# Mutating a nanobody against a putative Se/S carrier domain

The target was a putative Se/S carrier protein-like domain-containing protein from Denitrobacterium detoxificans.

Target sequence: MRLFSGKTETALVVAFDSTASAFAFSDAAGPAGIEGRLVPTPRSLSAGCGMAWRGAPASRESVESLLAAEGIDDARIALLQLK

Starting nanobody, numbered sequentially along the chain: DVQLVESGGGLVQAGGSLRVSCAASGRTSSIYVMGWFRQAPGKEREFVAAIIWSSGTTYYADSVKGRFTISRDSAKNTVYLQMNSLKPEDTAVYYCAAFVLISKNPELGRRFYDYWGQGTQVTVSS

Co-folded model of the target and the binder:
Amino acid sequence: MRLFSGKTETALVVAFDSTASAFAFSDAAGPAGIEGRLVPTPRSLSAGCGMAWRGAPASRESVESLLAAEGIDDARIALLQLK
Amino acid sequence: DVQLVESGGGLVQAGGSLRVSCAASGRTSSIYVMGWFRQAPGKEREFVAAIIWSSGTTYYADSVKGRFTISRDSAKNTVYLQMNSLKPEDTAVYYCAAFVLISKNPELGRRFYDYWGQGTQVTVSS
């Protein structure tokens, strides 16, 4: 019998090298209609500024487009099982 | 350059409230974000709260959401952190930070400088 991990889900995570980039992305995401929130960088990523953005996996293309439009070049995108 | 001065730290009993403030001076016109970080002894500095200067949009660490409120007075270039329902684990030096948007040339994209205050001690007794 497999132990159910129903309190975790696949999330799209964007990690940043600079704290300011995390804020810049999060501030632009709201008006762009991209749901998500700032979170502490998950331990599985182990690098960056300690701040990350979390959203739905379906948002990947929109997130990539927004990063480019905002000129944010210190971001890394991952799909992770969280919570 | 931007100078940041925190004030309002102190000793408070668990369950109590405290308000810290941070006044920015100098070249403040390019401030993009102001916020609060904290560092307890032997721990890494962690994010607490931030406010986007132009829009007033706020962000909170999950550990303080619902208990802490960040606000601003843009006329005074001052940010405030109202800390309610304080817990012993909120004990830390609280640092004000300002993030200034700078673009050095078109090929570099967005660039930021971060400015930090000297910190103010908040101690929550159990």
């Amino acid at each position: 019998m497999r132990l159910f991990s129903g309190k975790t889900e696949t999330a799209l995570v964007v990690a940043f090298d600079s704290t300011a980039s995390a804020f810049a992305f999060s501030d632009a995401a709201g008006p762009a209609g991209i749901e998500g929130r700032l979170v502490p960088t998950p331990r599985s990523l182990s690098a960056g500024c300690g701040m990350a953005w979390r959203g739905a996996p379906a948002s990947r293309e929109s997130v990539e487009s927004l990063l480019a439009a905002e000129g944010i070049d210190d971001a890394r995108i991952a799909l992770l099982q969280l919570k | 350059d931007v100078q940041l001065v925190e004030s309002g730290g102190g000793l408070v009993q668990a369950g109590g409230s405290l308000r810290v403030s941070c006044a920015a001076s100098g070249r403040t016109s390019s401030i993009y974000v102001m916020g609060w970080f904290r560092q307890a002894p032997g721990k890494e500095r962690e994010f607490v709260a931030a406010i986007i200067w132009s829009s007033g949009t706020t962000y909170y660490a999950d550990s303080v959401k619902g208990r802490f409120t960040i606000s601003r007075d843009s006329a005074k270039n001052t940010v405030y952190l109202q800390m309610n329902s304080l817990k012993p684990e909120d004990t830390a030096v609280y640092y004000c930070a300002a993030f200034v948007l700078i673009s050095k040339n078109p090929e570099l994209g967005r660039r930021f400088y971060d400015y930090w205050g000297q910190g103010t001690q908040v101690t929550v007794s159990s």

All structures and outcomes were computed, with effects judged from interface scores rather than measured in experiments.

## 1. Positions 55 and 101

We begin with arginine in place of Ser55 in the nanobody's CDR2 and proline in place of Leu101 in CDR3. This variant was predicted to bind better and became the working design. Serine had only grazed the target's helical Asp27, whereas the long, positive arginine formed a salt bridge with it. Position 101 made no lasting contact either way. Meanwhile, the target's Phe23 gained the binder's Phe37 and Phe99 as packing partners and lost Tyr59. The bridge was a plausible cause, though neither mutation was tested alone.

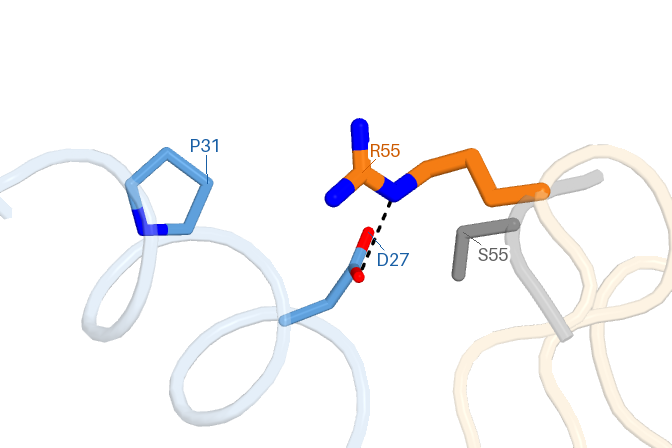
Arginine in place of Ser55 near Asp27 and Pro31, with the old side chain gray, the new one orange and target residues blue. Throughout, dashed lines are the polar contacts of just the one model drawn; the description keeps to bonds found in a majority of the models.

## 2. Positions 32 and 110

Next came alanine in place of Tyr32 in CDR1 and asparagine in place of Arg110 in CDR3. The predicted loss was large, and we kept the working design. Tyrosine had rested against the target's Ala24, while arginine had paired with Glu70 and made a backbone hydrogen bond to Gly71. No reliable pose emerged, so we could only suspect the missing ring, the missing charge or both.

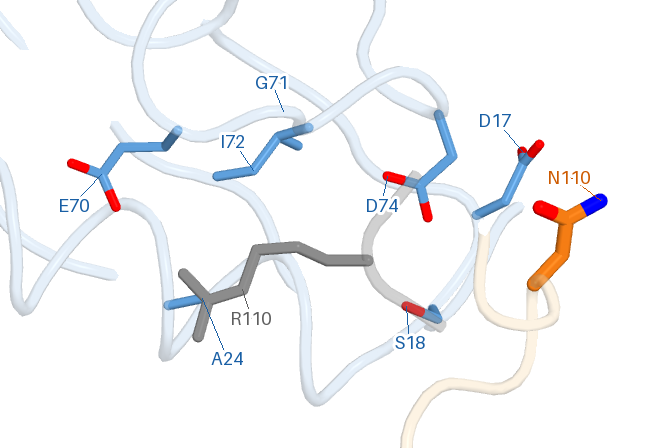
Asparagine in place of Arg110, laid onto the earlier pose near the target's Glu70 and Gly71.

## 3. Positions 103 and 106

With asparagine in place of Ser103 and lysine in place of Pro106, both in CDR3, the variant was superior by the score, and both mutations were carried forward. Neither original residue had held on to the target, nor did the asparagine. Lysine, however, packed against the target's Glu70 and formed a salt bridge. Charge pairing may have helped, but its share was not isolated.

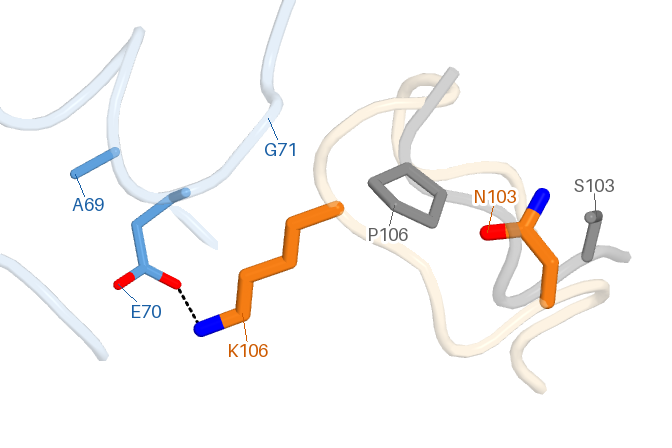
Lysine in place of Pro106 and asparagine in place of Ser103, with the target's Ala69, Glu70 and Gly71.

## 4. Position 104

Proline in place of Lys104 in CDR3 left predicted binding about the same and was not adopted. Neither side chain engaged the target steadily, and new packing between the binder's Arg110 and the target's Gly71 brought no clear benefit.

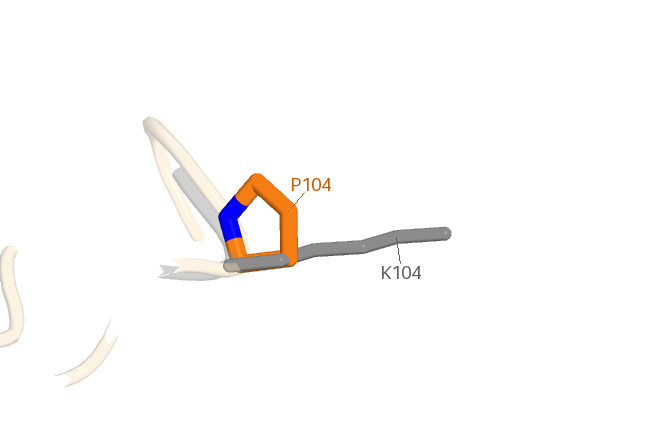
Proline in place of Lys104, with no target residue close enough to draw.

## 5. Positions 106 and 112

Threonine in place of Lys106, together with leucine in place of Phe112 in CDR3, was predicted to bind far worse. Threonine lacked the charge that had paired with the target's Glu70, and leucine lacked the ring that had covered Ala20. The variant could not be placed with confidence, and this comparison could not divide the blame.

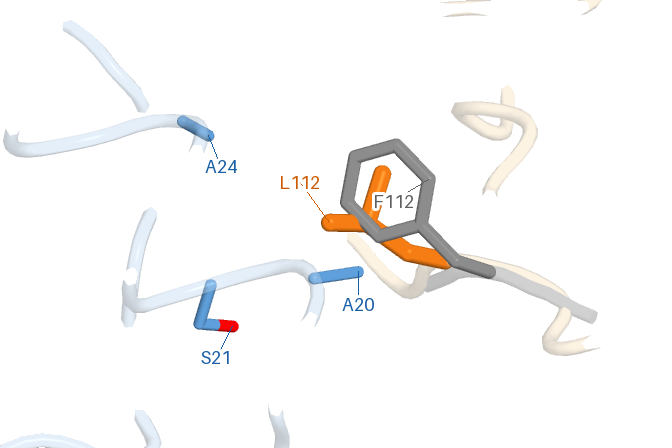
Leucine in place of Phe112, with the target's Ala20, Ser21 and Ala24.

## 6. Position 59

What about phenylalanine in place of Tyr59 in CDR2? It was far inferior by the score. Tyrosine had packed against the target's Ser26 and Leu38 and hydrogen-bonded to the backbone of Ser26 and Asp27. Phenylalanine lacks only the hydroxyl, yet no dependable pose remained, suggesting that those hydrogen bonds helped seat the binder.

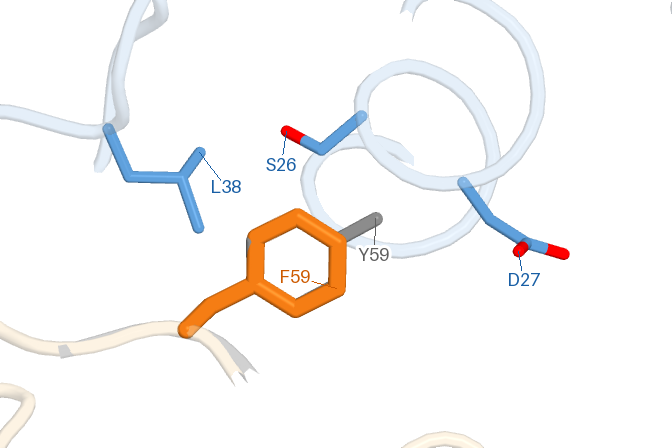
Phenylalanine in place of Tyr59, laid onto the earlier pose beside the target's Ser26, Asp27 and Leu38.

## 7. Positions 99 and 111

Within CDR3, isoleucine in place of Phe99 and phenylalanine in place of Arg111 brought a large predicted loss. The original ring had spanned the target's helical Thr19, Ala20 and Phe23, and arginine had formed a salt bridge with Asp73 in a loop. The pose became uncertain; either reduced coverage or lost charge could have been responsible.

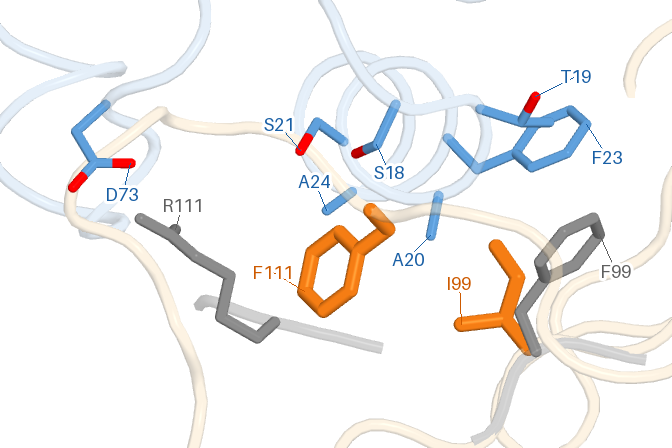
Isoleucine in place of Phe99 and phenylalanine in place of Arg111, laid onto the earlier pose near the target's Thr19, Ala20, Phe23 and Asp73.

## 8. Position 112

Here we had leucine in place of Phe112 on its own, and it was predicted to bind far worse. With no trustworthy pose, we could only infer that the target's small Ala20 suited a broad, flat ring more than a branched side chain. This mutation alone could have accounted for the loss in variant 5.

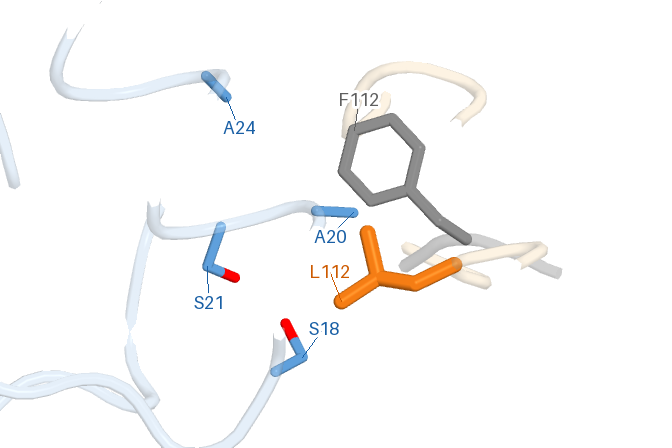
Leucine in place of Phe112, with the target's Ser18, Ala20, Ser21 and Ala24.

## 9. Position 113

Lysine in place of Tyr113 in CDR3 gave a predicted gain and joined the working design. Neither residue kept contact with the target. The binder's Arg110 gained packing against the target's Gly71, but that had also happened in variant 4 without benefit, so the contacts left this gain unexplained.

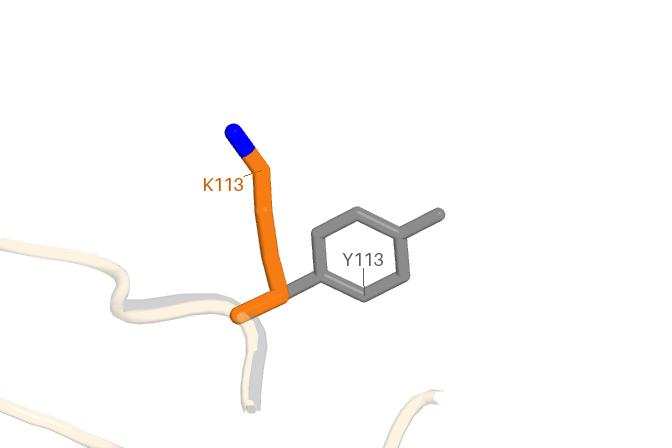
Lysine in place of Tyr113, with no target residue close enough to draw.

## 10. Positions 59 and 112

The variant with valine in place of Tyr59 and leucine in place of Phe112 was far inferior by the score. It gave up the tyrosine that bonded to the target's backbone and the ring over Ala20, and its placement was unreliable. Leucine had already been costly alone, so we learned little about valine.

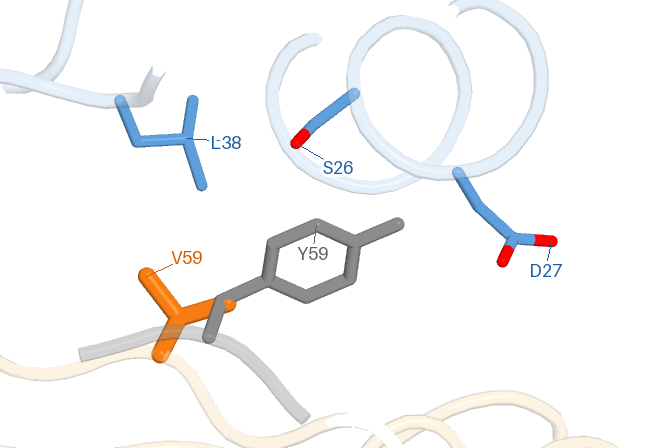
Valine in place of Tyr59, with the target's Ser26, Asp27 and Leu38.

## 11. Positions 52 and 59

In CDR2, aspartate in place of Ile52 and leucine in place of Tyr59 produced a large predicted loss. Isoleucine had packed against the target's Asp27; aspartate touched Phe23 and set a negative charge near Asp27, probably causing repulsion. Leucine packed against the target's Phe23 and Leu38 but could not supply the tyrosine's hydrogen bonds.

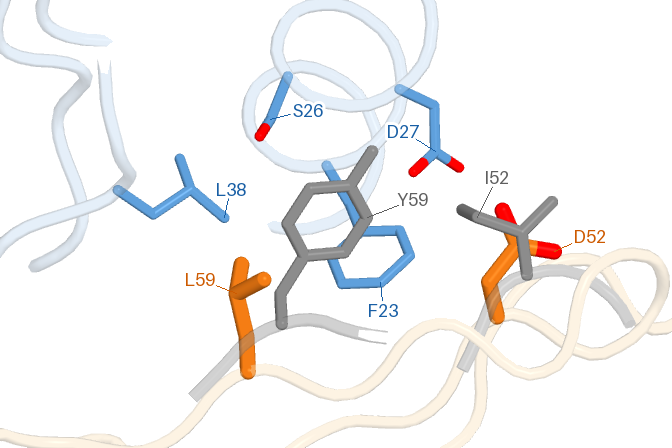
Aspartate in place of Ile52 and leucine in place of Tyr59, with the target's Phe23, Ser26, Asp27 and Leu38.

## 12. Positions 111 and 112

Serine in place of Arg111 with tyrosine in place of Phe112 was predicted to bind far worse. Tyrosine still covered the target's Ala20, but the short, neutral serine lost the bridge to Asp73, and the binder's Arg110 stopped packing against Gly71. The missing bridge was the likelier culprit, although the added hydroxyl could have contributed.

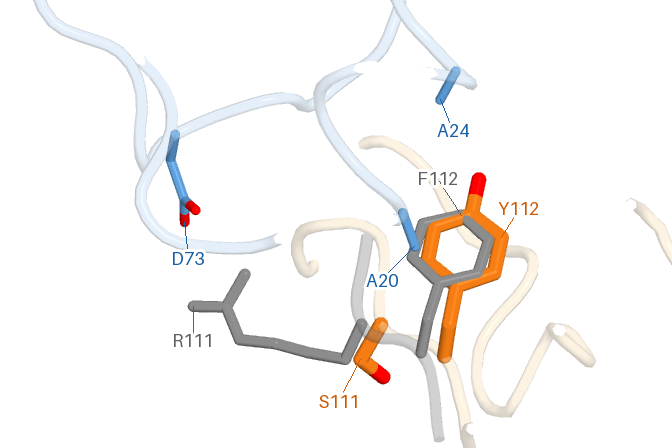
Serine in place of Arg111 and tyrosine in place of Phe112, with the target's Ala20, Ala24 and Asp73.

## 13. Positions 101 and 111

Then came leucine in place of Pro101, a reversion, and lysine in place of Arg111. The result was a predicted loss. Position 101 again made no stable contact. Lysine kept the charge but not the bridge to the target's Asp73, and the binder's Arg110 lost its packing against Gly71. Arginine's reach and forked tip may have mattered, though the reversion clouded the comparison.

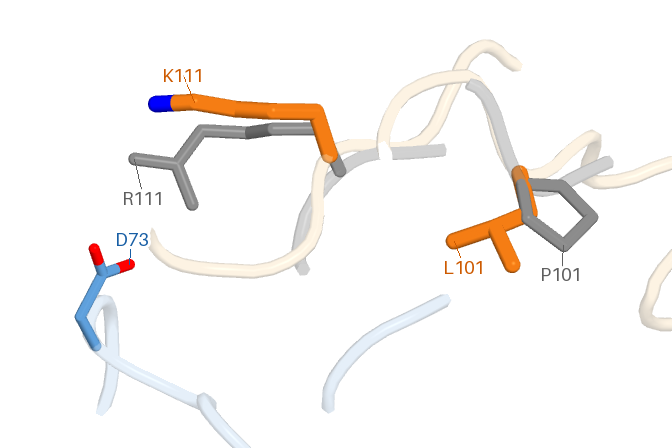
Lysine in place of Arg111 and leucine in place of Pro101, with the target's Asp73.

## 14. Positions 32 and 99

With glutamate in place of Tyr32 and asparagine in place of Phe99, the variant was far inferior by the score and had no convincing pose. Tyr32 had packed against the target's Ala24 and by now also hydrogen-bonded to Asp27, while Phe99 had covered Thr19, Ala20 and Phe23. Polar replacements presumably suited this largely nonpolar patch poorly, and glutamate may have repelled Asp27.

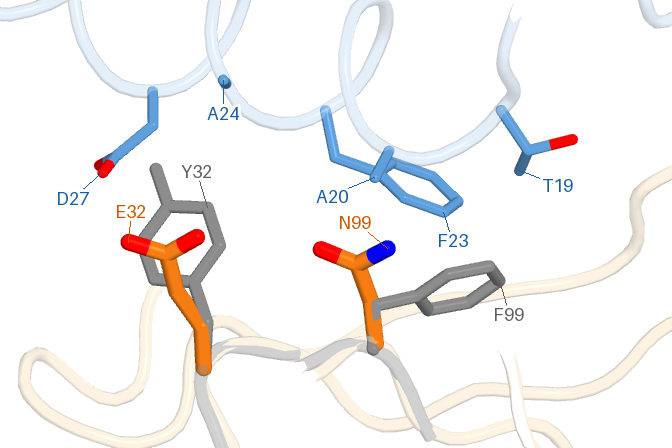
Glutamate in place of Tyr32 and asparagine in place of Phe99, laid onto the earlier pose near the target's Thr19, Ala20, Phe23, Ala24 and Asp27.

## 15. Positions 59 and 112

Leucine in place of Tyr59, now with tyrosine in place of Phe112, was predicted to bind worse. Leucine packed against the target's Phe23, Ser26 and Leu38 without the old hydrogen bonds, and tyrosine stayed on Ala20. The binder's Arg55 and Arg110 gained hydrogen bonds to the backbone of the target's Asp27 and Glu70, respectively, perhaps compensating in part. The loss was milder than in variants 11 and 12, hinting that Asp52 and Ser111 had added to the damage there.

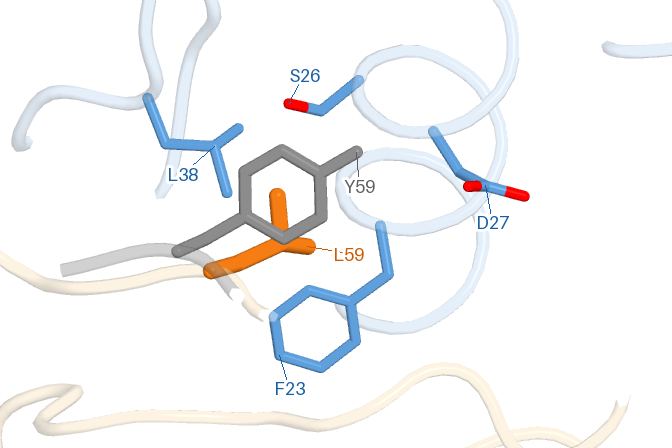
Leucine in place of Tyr59, with the target's Phe23, Ser26, Asp27 and Leu38.

## 16. Positions 106 and 112

Asparagine in place of Lys106 and histidine in place of Phe112 led to a large predicted loss. Lys106 had by then lost its steady target contact, and asparagine made none. The more polar histidine touched the target's Ala20 and hydrogen-bonded to Ser18, but the pose shifted, and the binder's Phe37 left the target's Thr19 and Phe23. That displacement probably outweighed the new bond.

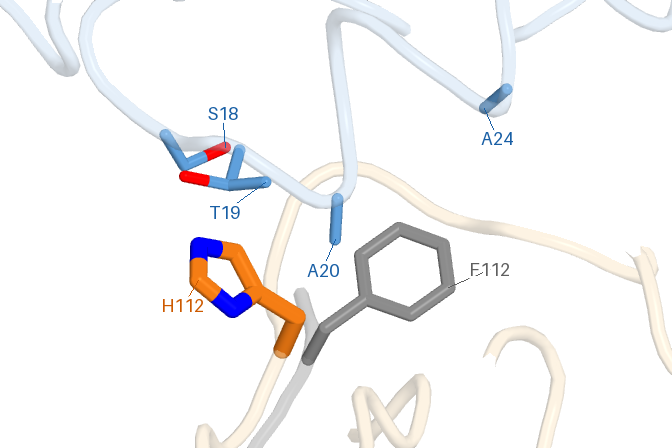
Histidine in place of Phe112, with the target's Ser18, Thr19, Ala20 and Ala24.

## What the predictions favored

The best design was variant 9, carrying Arg55, Pro101, Asn103, Lys106 and Lys113. It was predicted to bind far better than the starting nanobody, with moderate confidence in its interface.

Final sequence: DVQLVESGGGLVQAGGSLRVSCAASGRTSSIYVMGWFRQAPGKEREFVAAIIWSRGTTYYADSVKGRFTISRDSAKNTVYLQMNSLKPEDTAVYYCAAFVPINKNKELGRRFKDYWGQGTQVTVSS

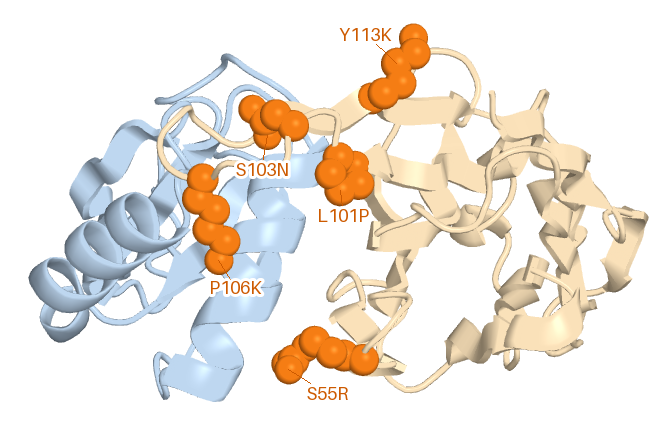
The final complex, with the target pale blue, the binder pale orange and the mutated side chains as orange spheres.

So what did this target want? The predictions favored nonpolar, largely aromatic coverage of the helix bearing Thr19, Ala20, Phe23 and Ala24. The binder supplied it through Tyr32, Phe99 and Phe112, supported by Val33, Phe37, Phe47 and Ala50, which were never varied. At binder position 59, they favored tyrosine, which combined packing with hydrogen bonds to the target's backbone.

Around that core, they favored arginines facing the target's acids: Arg55 with Asp27, Arg110 with Glu70 and Arg111 with Asp73, although none was tested alone. The binder's Asp62 also paired with the target's Arg37. The clearest things to avoid were removing the hydroxyl of Tyr59 and putting leucine in place of Phe112. Paired mutations also argued against losing the rings at 32 and 99, replacing Arg111 even with lysine, and bringing negative charge near the target's Asp27.